# Substitutions in an antibody Fv directed at a bacterial response regulator

The binder covered a surface formed by short helical stretches and neighbouring loops on a response regulator transcription factor from an Anaerolineae bacterium. The sequence used may represent one domain of that protein. All structures and outcomes below are unverified computational predictions, not measurements.

Target sequence: MLNRPVKYRVFIVEDHLAMRQAYAALIDREPNLELCGLAATAAEALQKIPECKPDLALIDVSLDGVSGIELIEQLQRLYPELLTLIISGHEESFYAQKAIQAGARGYIMKQRIQLISQAIQDVLNGKIYLSKKMKKSIFG

Starting antibody Fv: VH: QVQLQQSGAELVKPGASVKISCKASGVDIDQGLYNWVKQRPGKGLEWIGQIYPPIGFTNYNGKFKGKATLTADKSSSTAYMQLSSLSSEDSAVYFCARQVDEGDEVVFDYWGQGTSVTVSS VL: DIQMTQTTSSLSASLGDRVTISCRASQDISDYLNWYQQKPDGTVKLLIYYADELQSGVPSRFSGSGSGTDYSLTISNLEQEDIATYFCQQTYDDPFTFGGGTKLEIK

In silico complex, binder last:
């Protein structure tokens, strides 16, 4: 009965309104999670994250493509304890590898929206979340 | 055993709307995505879109935005597709297909029997 | 959109034959390729996923191969029940597009 967690705090970075609402709905369904903040841009995320103090940031790489991975690099330097989980429009080995190298703890396709809740839980439990294909590509 | 049972054939007039149902049994509708596929004679198969019932999230083939609307009712374990502003080009067989919510493969492992829609002039 | 091409629309073969059905993608799809069988009564079932993984319950005479842009479905020891139309589908990127189909007839 001891050590029942206070809710983990999740931050979302996604420029598309419908996708932000979908991710927020996924988080709201999880009893151990709470949404602490939202951002539409990398710059907004950098401004808000210090106040929110999230445990995990859910980052859509399609912010401008390159800016999503750059945001992870900046967040890793500034907040080494912050876990990051990347969402992308499709699975590309190059971007997934770069995201993991930048410090992300997981990489998911948007088309796999049903897996996002489990990925968040896995990453919070210290796992790296990747598809079977990505694990093979990155770790051999 | 997973089964997808679709509603019966529809004969409709141009300009009308139709709503096709796809009832899932043997699984909880919250444990998968539900895809819709159009088949016209001689035109092959076209993916229309998908719905994730737990949150009502939809993703459409851009060709079908404004034509198709996907919904789901968790209490009846049923996915729906509404087609609007029907024309002769909408005459087809429409399938629902389940995509598993486990694993990382996008696979349509169970298909409904199909629903024929005929738009009469 | 990724185009999937099955250049052979119809195939005729004898019982016991080995047949190969080809599917070409307009770009590299990294083995995100499924094969479906549609029987004459219209029913559809999954045969192969991820280019070469056999779905549970599918006879081992079905196999998939290929990579990149070029993929194949092989049916060995052709049986009467294999009369069907076969579709490839890419699932690399939405919209998830299908090949035009290859109708297999027996003699």
């Amino acid at each position: 009965m001891l050590n029942r967690p206070v809710k983990y705090r999740v931050f979302i970075v996604e420029d598309h309104l419908a996708m932000r609402q979908a991710y927020a709905a996924l988080i709201d369904r999880e009893p151990n999670l709470e949404l602490c903040g939202l951002a539409a841009t990398a710059a907004e995320a950098l401004q808000k994250i210090p106040e929110c103090k999230p445990d995990l940031a859910l980052i859509d790489v399609s912010l401008d493509g390159v800016s999503g991975i750059e945001l992870i690099e900046q967040l890793q330097r500034l907040y080494p304890e912050l876990l990051t989980l990347i969402i992308s429009g499709h699975e590309e080995s190059f971007y997934a590898q770069k995201a993991i190298q930048a410090g992300a703890r997981g990489y998911i396709m948007k088309q796999r929206i049903q897996l996002i809740s489990q990925a968040i839980q896995d990453v919070l439990n210290g796992k790296i979340y990747l598809s079977k294909k990505m694990k093979k590509s990155i770790f051999g | 055993q997973v089964q997808l049972q679709q509603s019966g054939a529809e004969l409709v007039k141009p300009g009308a709307s139709v709503k096709i149902s796809c009832k899932a049994s043997g699984v909880d509708i919250d444990q998968g995505l539900y895809n819709w596929v159009k088949q016209r004679p001689g035109k092959g198969l076209e993916w229309i879109g998908q719905i994730y019932p737990p949150i009502g999230f939809t993703n459409y083939n851009g060709k079908f935005k404004g034509k198709a609307t996907l919904t789901a009712d968790k209490s009846s374990s049923t996915a729906y597709m509404q087609l609007s502003s029907l024309s002769s080009e909408d005459s087809a067989v429409y399938f629902c297909a389940r995509q598993v919510d486990e694993g990382d493969e996008v696979v349509f492992d169970y298909w409904g029997q199909g629903t024929s829609v005929t738009v009469s002039s | 959109d990724i185009q999937m091409t099955q250049t052979t629309s119809s195939l005729s073969a004898s019982l016991g034959d080995r047949v190969t059905i080809s599917c070409r993608a307009s770009q590299d799809i990294s083995d995100y390729l499924n094969w479906y069988q549609q029987k004459p009564d219209g029913t559809v079932k999954l045969l192969i996923y991820y280019a070469d993984e056999l779905q549970s319950g599918v006879p081992s005479r079905f196999s998939g191969s290929g990579s990149g842009t070029d993929y194949s479905l092989t049916i060995s020891n052709l049986e009467q029940e294999d009369i069907a139309t076969y579709f490839c589908q890419q699932t690399y990127d939405d919209p998830f597009t299908f090949g035009g189909g290859t109708k297999l007839e027996i003699k």

Residues are numbered sequentially along each chain, not by an antibody numbering scheme.

## 1. Heavy-chain position 104

Heavy-chain aspartate 104 to glycine altered a CDR-H3 residue that hydrogen-bonded to target Arg112 and Lys132 and rested against Ser131 and Lys132. It left the predicted hold on the target looser than that of the starting design, which remained the running best. Glycine only grazed Arg112, and the lost hydrogen bonds and packing probably outweighed new contacts elsewhere.

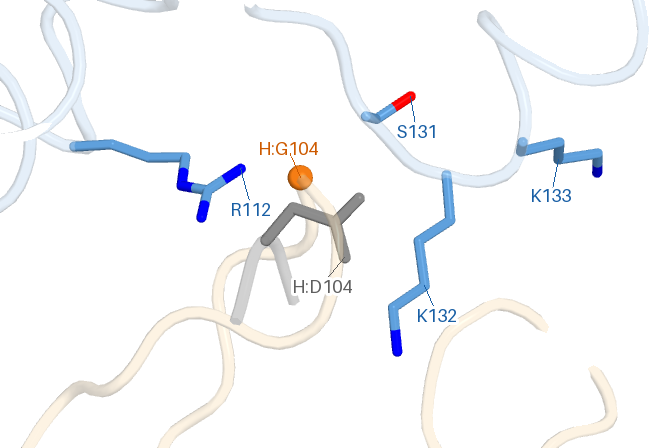
Heavy-chain aspartate 104 to glycine beside target Arg112, Ser131, Lys132 and Lys133, with the old side chain gray, the new one orange and target residues blue. Throughout, dashed lines are the polar contacts of just the one model drawn; only those that persist from model to model count as bonds in the text.

## 2. Heavy-chain position 101

In CDR-H3, heavy-chain aspartate 101 to alanine replaced a residue lying against target Gln114. It yielded a tighter predicted binder, which became the running best. Alanine kept that contact and added a backbone hydrogen bond to Gln114. A small neutral residue may have settled more easily here than a carboxylate, which is costly to shield from water.

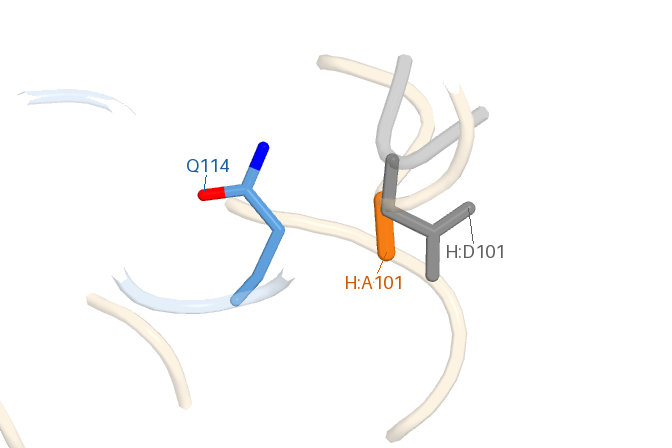
Heavy-chain aspartate 101 to alanine beside target Gln114.

## 3. Heavy-chain position 33

Heavy-chain leucine 33 to phenylalanine enlarged a CDR-H1 residue that touched target Gln114. Modelled binding worsened greatly, and the substitution was dropped. The ring met target Ile113 instead, while hydrogen bonds from heavy-chain Pro54 to target Arg29 and from light-chain Tyr32 to target Glu91 disappeared. Such scattered losses suggested that the added bulk had shifted the binder.

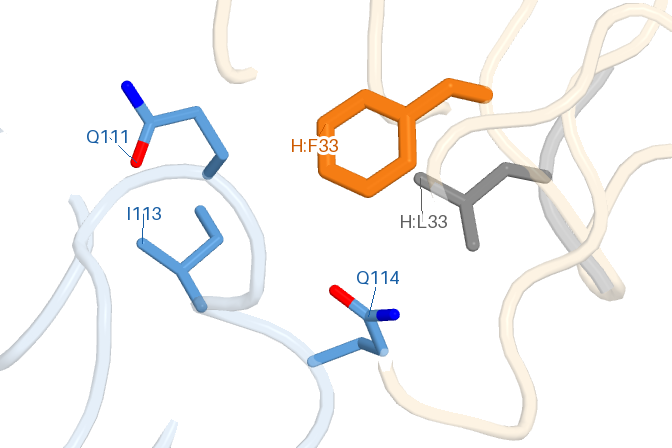
Heavy-chain leucine 33 to phenylalanine beside target Gln111, Ile113 and Gln114.

## 4. Heavy-chain position 31

Heavy-chain glutamine 31 to aspartate changed a CDR-H1 residue without any persistent target contact. Predicted binding was on par with the running best, which was retained. Aspartate did not engage the target either, probably explaining why the added charge mattered little.

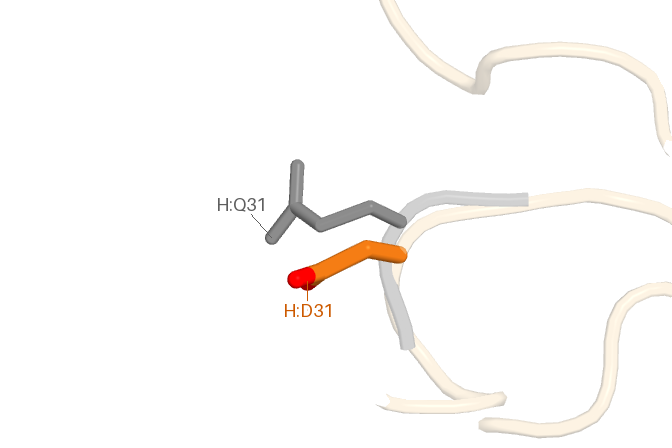
Heavy-chain glutamine 31 to aspartate, with no target residue near enough to draw.

## 5. Heavy-chain position 103

Heavy-chain glycine 103 to phenylalanine added a ring where CDR-H3 brushed target Gln114 and Leu115. The computed hold stayed about as it was, and glycine was kept. The ring made only the same glancing contacts, so it apparently found no pocket to fill.

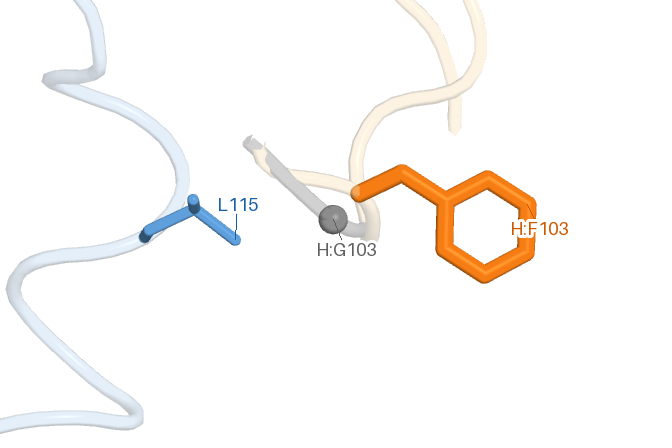
Heavy-chain glycine 103 to phenylalanine near target Leu115.

## 6. Heavy-chain positions 33 and 57, light-chain position 91

This variant combined heavy-chain leucine 33 to threonine, heavy-chain phenylalanine 57 to tyrosine and light-chain threonine 91 to glycine. The old residues had, respectively, touched target Gln114, packed against target Met19, Ala22 and Ile113 from CDR-H2, and made a backbone hydrogen bond to target Arg112 from CDR-L3. The result was a looser predicted binder and was set aside.

Threonine hydrogen-bonded to Gln114 and glycine kept the backbone bond, but tyrosine lost Ala22. Heavy-chain Val106 also left target Arg112, and light-chain Tyr32 lost its hydrogen bond to target Glu91. These losses may have outweighed the gains, though no single substitution could be blamed.

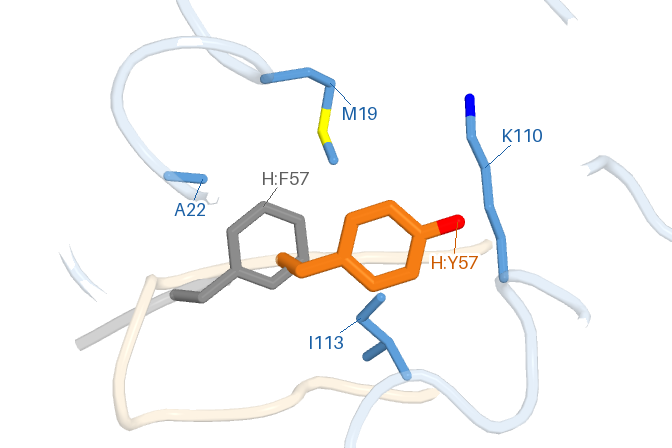
Heavy-chain phenylalanine 57 to tyrosine beside target Met19, Ala22, Lys110 and Ile113.

## 7. Heavy-chain position 103

Heavy-chain glycine 103 to aspartate placed a charge at the site skimming target Gln114 and Leu115. Modelled binding was essentially unaffected, and the running best stood. Like phenylalanine, aspartate hardly met either residue, suggesting a tolerant position at the interface rim.

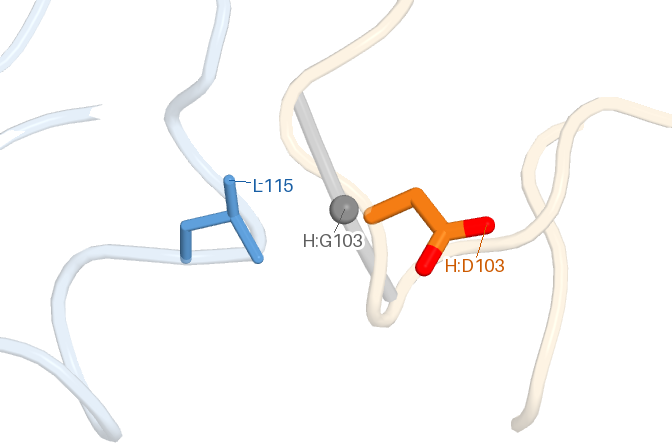
Heavy-chain glycine 103 to aspartate near target Leu115.

## 8. Heavy-chain positions 57 and 104, light-chain position 32

Heavy-chain phenylalanine 57 to isoleucine and aspartate 104 to methionine accompanied light-chain tyrosine 32 to histidine in CDR-L1. On the target, the phenylalanine had covered Met19, Ala22 and Ile113, the aspartate had engaged Arg112 and Ser131, and the tyrosine had hydrogen-bonded to Glu91. Predicted binding was weaker than that of the running best, which was kept.

Isoleucine reached only Ile113, and histidine scarcely reached Glu91. Methionine lay along target Tyr129, Leu130 and Ser131 but, like glycine earlier, lacked the hydrogen bond to Arg112. Any of these changes could have contributed.

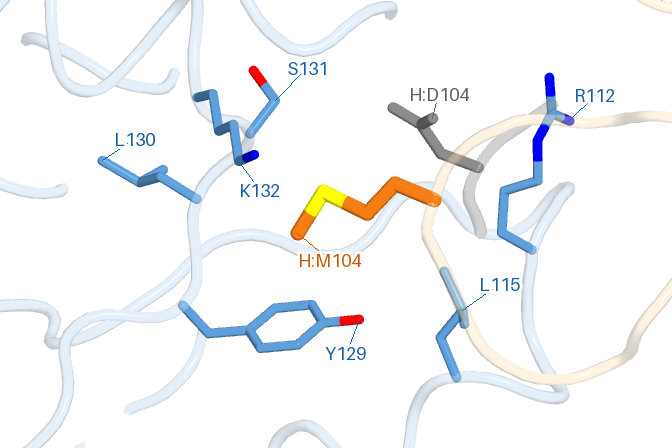
Heavy-chain aspartate 104 to methionine beside target Arg112, Leu115, Tyr129, Leu130, Ser131 and Lys132.

## 9. Light-chain position 94

Light-chain aspartate 94 to phenylalanine replaced a CDR-L3 residue in marginal contact with target Gln111. The predicted hold became tighter, making this variant the running best. The ring packed against Gln111, while heavy-chain Gln99 gained hydrogen bonds to target Gln114 and heavy-chain Ala101 reached target Leu115. A broad aromatic face probably covered the glutamine better than a short charged side chain could.

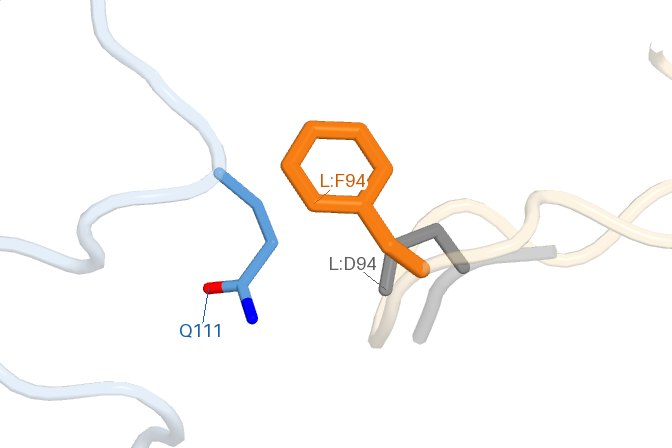
Light-chain aspartate 94 to phenylalanine beside target Gln111.

## 10. Heavy-chain position 99

Heavy-chain glutamine 99 to glutamate charged a CDR-H3 residue with side-chain and backbone hydrogen bonds to target Gln114. It gave a binder predicted to be equivalent to the running best and was not adopted here. The backbone bond went, but the similarly shaped glutamate still hydrogen-bonded to Gln114, which apparently sufficed.

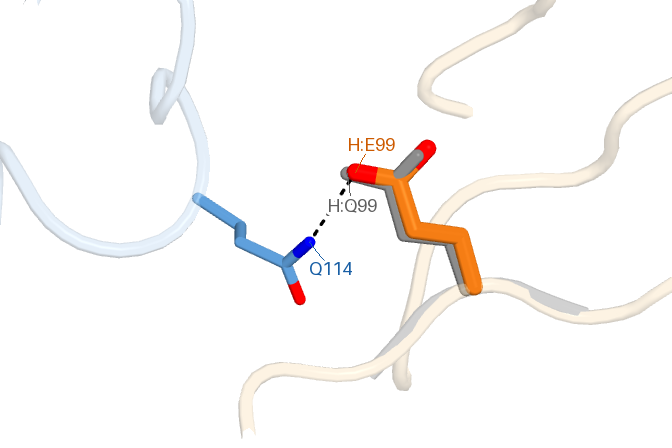
Heavy-chain glutamine 99 to glutamate beside target Gln114.

## 11. Heavy-chain position 57, light-chain positions 50 and 93

Heavy-chain phenylalanine 57 to tyrosine was combined with light-chain tyrosine 50 to arginine in CDR-L2 and light-chain aspartate 93 to methionine in CDR-L3. The phenylalanine had lain on target Met19, Ala22 and Ile113, the tyrosine had brushed target Lys133, and the aspartate had hydrogen-bonded to target Gln111. Modelled binding worsened sharply, and all three were discarded.

The new tyrosine kept all three contacts, arginine found no stable partner, and methionine lay against target His90 instead of bonding to Gln111. Heavy-chain Gln99 and Pro54 lost their hydrogen bonds to target Gln114 and Arg29, respectively. These losses, and perhaps a positive charge near Lys133, could explain the decline, but the substitutions were not tested separately.

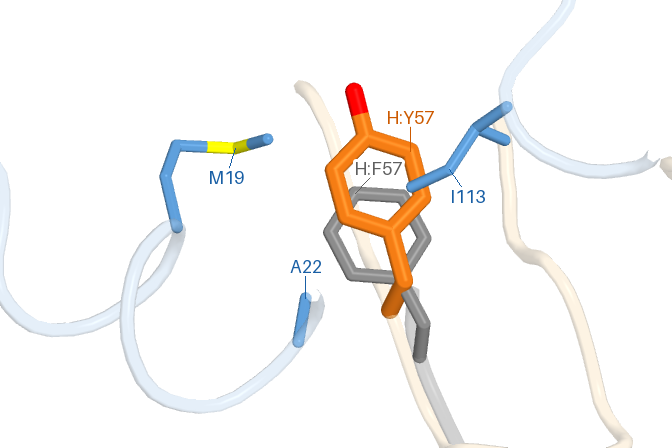
Heavy-chain phenylalanine 57 to tyrosine beside target Met19, Ala22 and Ile113.

## 12. Heavy-chain position 105

Heavy-chain glutamate 105 to glutamine neutralised a CDR-H3 residue that formed a salt bridge with target Arg112 in the running best. Predicted binding was weaker, so glutamate stayed. Glutamine made only slight contact with Arg112, and heavy-chain Asp104 came close to the like-charged target Glu91. Because the side-chain shape was nearly conserved, the lost charge was the likely cause.

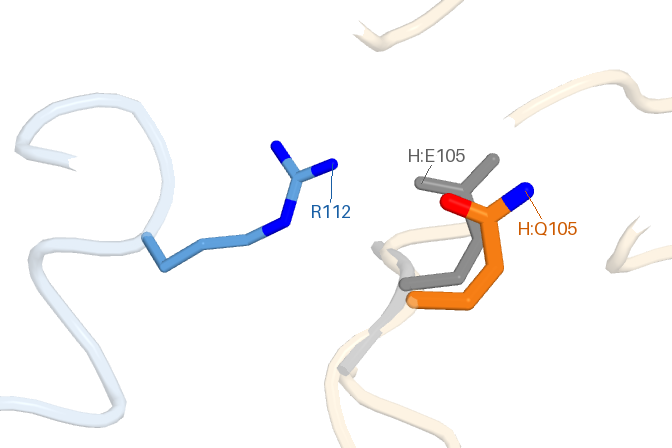
Heavy-chain glutamate 105 to glutamine beside target Arg112.

## 13. Heavy-chain positions 99 and 108, light-chain position 55

Heavy-chain glutamine 99 to glutamate returned alongside heavy-chain phenylalanine 108 to tyrosine in CDR-H3 and light-chain glutamine 55 to tyrosine in CDR-L2. Only the first site had consistently touched the target, through hydrogen bonds to Gln114. The computed hold was tighter, and all three entered the running best.

Glutamate kept a hydrogen bond to Gln114, and neither tyrosine engaged the target, so the contacts did not explain the gain. Since glutamate alone had made little difference, one or both tyrosines probably contributed, perhaps by supporting the loops.

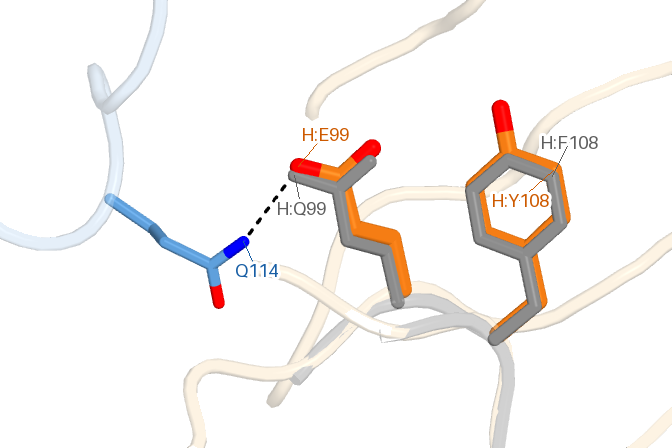
Heavy-chain glutamine 99 to glutamate and phenylalanine 108 to tyrosine, shown with target Gln114.

## 14. Heavy-chain position 52, light-chain positions 31 and 50

This variant joined heavy-chain tyrosine 52 to phenylalanine in CDR-H2 with light-chain aspartate 31 to threonine in CDR-L1 and light-chain tyrosine 50 to glutamate. The old residues had, in order, rested on target Gln114, formed a salt bridge with target Lys133 and grazed that same lysine. The combination yielded a looser predicted binder and was not kept.

Phenylalanine still lay on Gln114, threonine hydrogen-bonded to Lys133, and glutamate took over the salt bridge. With these interactions largely preserved, the contacts offered no clear cause.

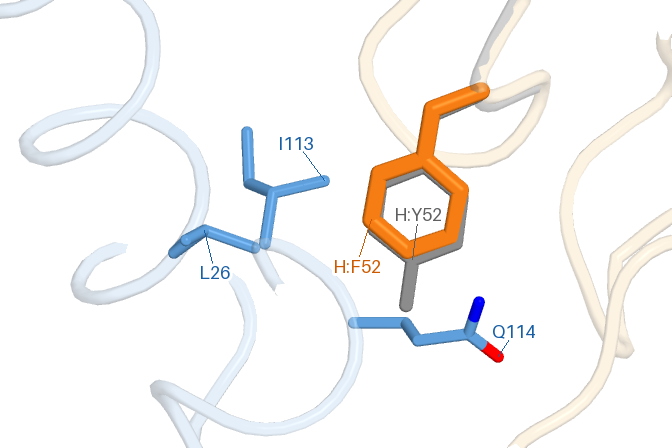
Heavy-chain tyrosine 52 to phenylalanine beside target Leu26, Ile113 and Gln114.

## The final design and what the target favored

Variant 13 was the best overall, with a confidently modelled interface and far better predicted binding than the start. It carried heavy-chain Ala101, Glu99 and Tyr108, and light-chain Phe94 and Tyr55.

Final antibody Fv: VH: QVQLQQSGAELVKPGASVKISCKASGVDIDQGLYNWVKQRPGKGLEWIGQIYPPIGFTNYNGKFKGKATLTADKSSSTAYMQLSSLSSEDSAVYFCAREVAEGDEVVYDYWGQGTSVTVSS VL: DIQMTQTTSSLSASLGDRVTISCRASQDISDYLNWYQQKPDGTVKLLIYYADELYSGVPSRFSGSGSGTDYSLTISNLEQEDIATYFCQQTYDFPFTFGGGTKLEIK

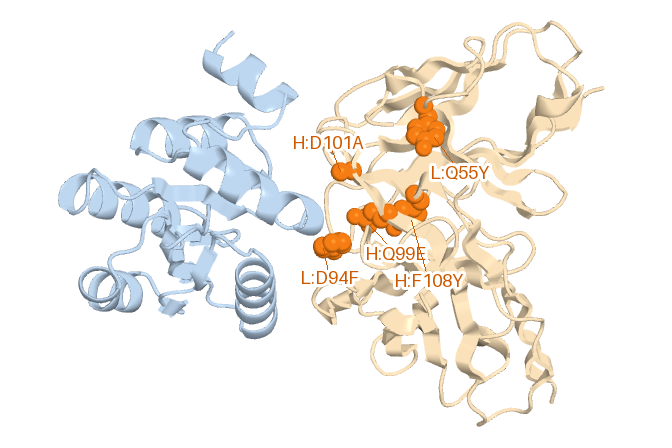
The final complex, with the target pale blue, the binder pale orange and side chains that differ from the start as orange spheres.

The predictions favored close engagement of the target stretch from Gln111 to Leu115. Gln111 suited an aromatic residue at light-chain 94, with light-chain Asp93 supplying a hydrogen bond. Arg112 favored acidic heavy-chain residues, with Glu105 forming a salt bridge and Asp104 a backbone hydrogen bond. Around Gln114 and Leu115, the preferred heavy-chain set was leucine at 33, a small neutral residue at 101, and glutamine or glutamate at 99.

On the flanks, heavy-chain Ile55 and Phe57 covered the largely nonpolar face of the target helix from Met19 to Arg29, while light-chain Tyr32 and Asp31 paired with target Glu91 and Lys133. Every variant altering Phe57, Tyr32 or Asp31 fared worse, although always with other substitutions present. The predictions argued against a bulky ring at heavy-chain 33, removing the side chain at heavy-chain 104 or neutralising heavy-chain 105, and showed no gain from the substitutions tried at heavy-chain 31 and 103.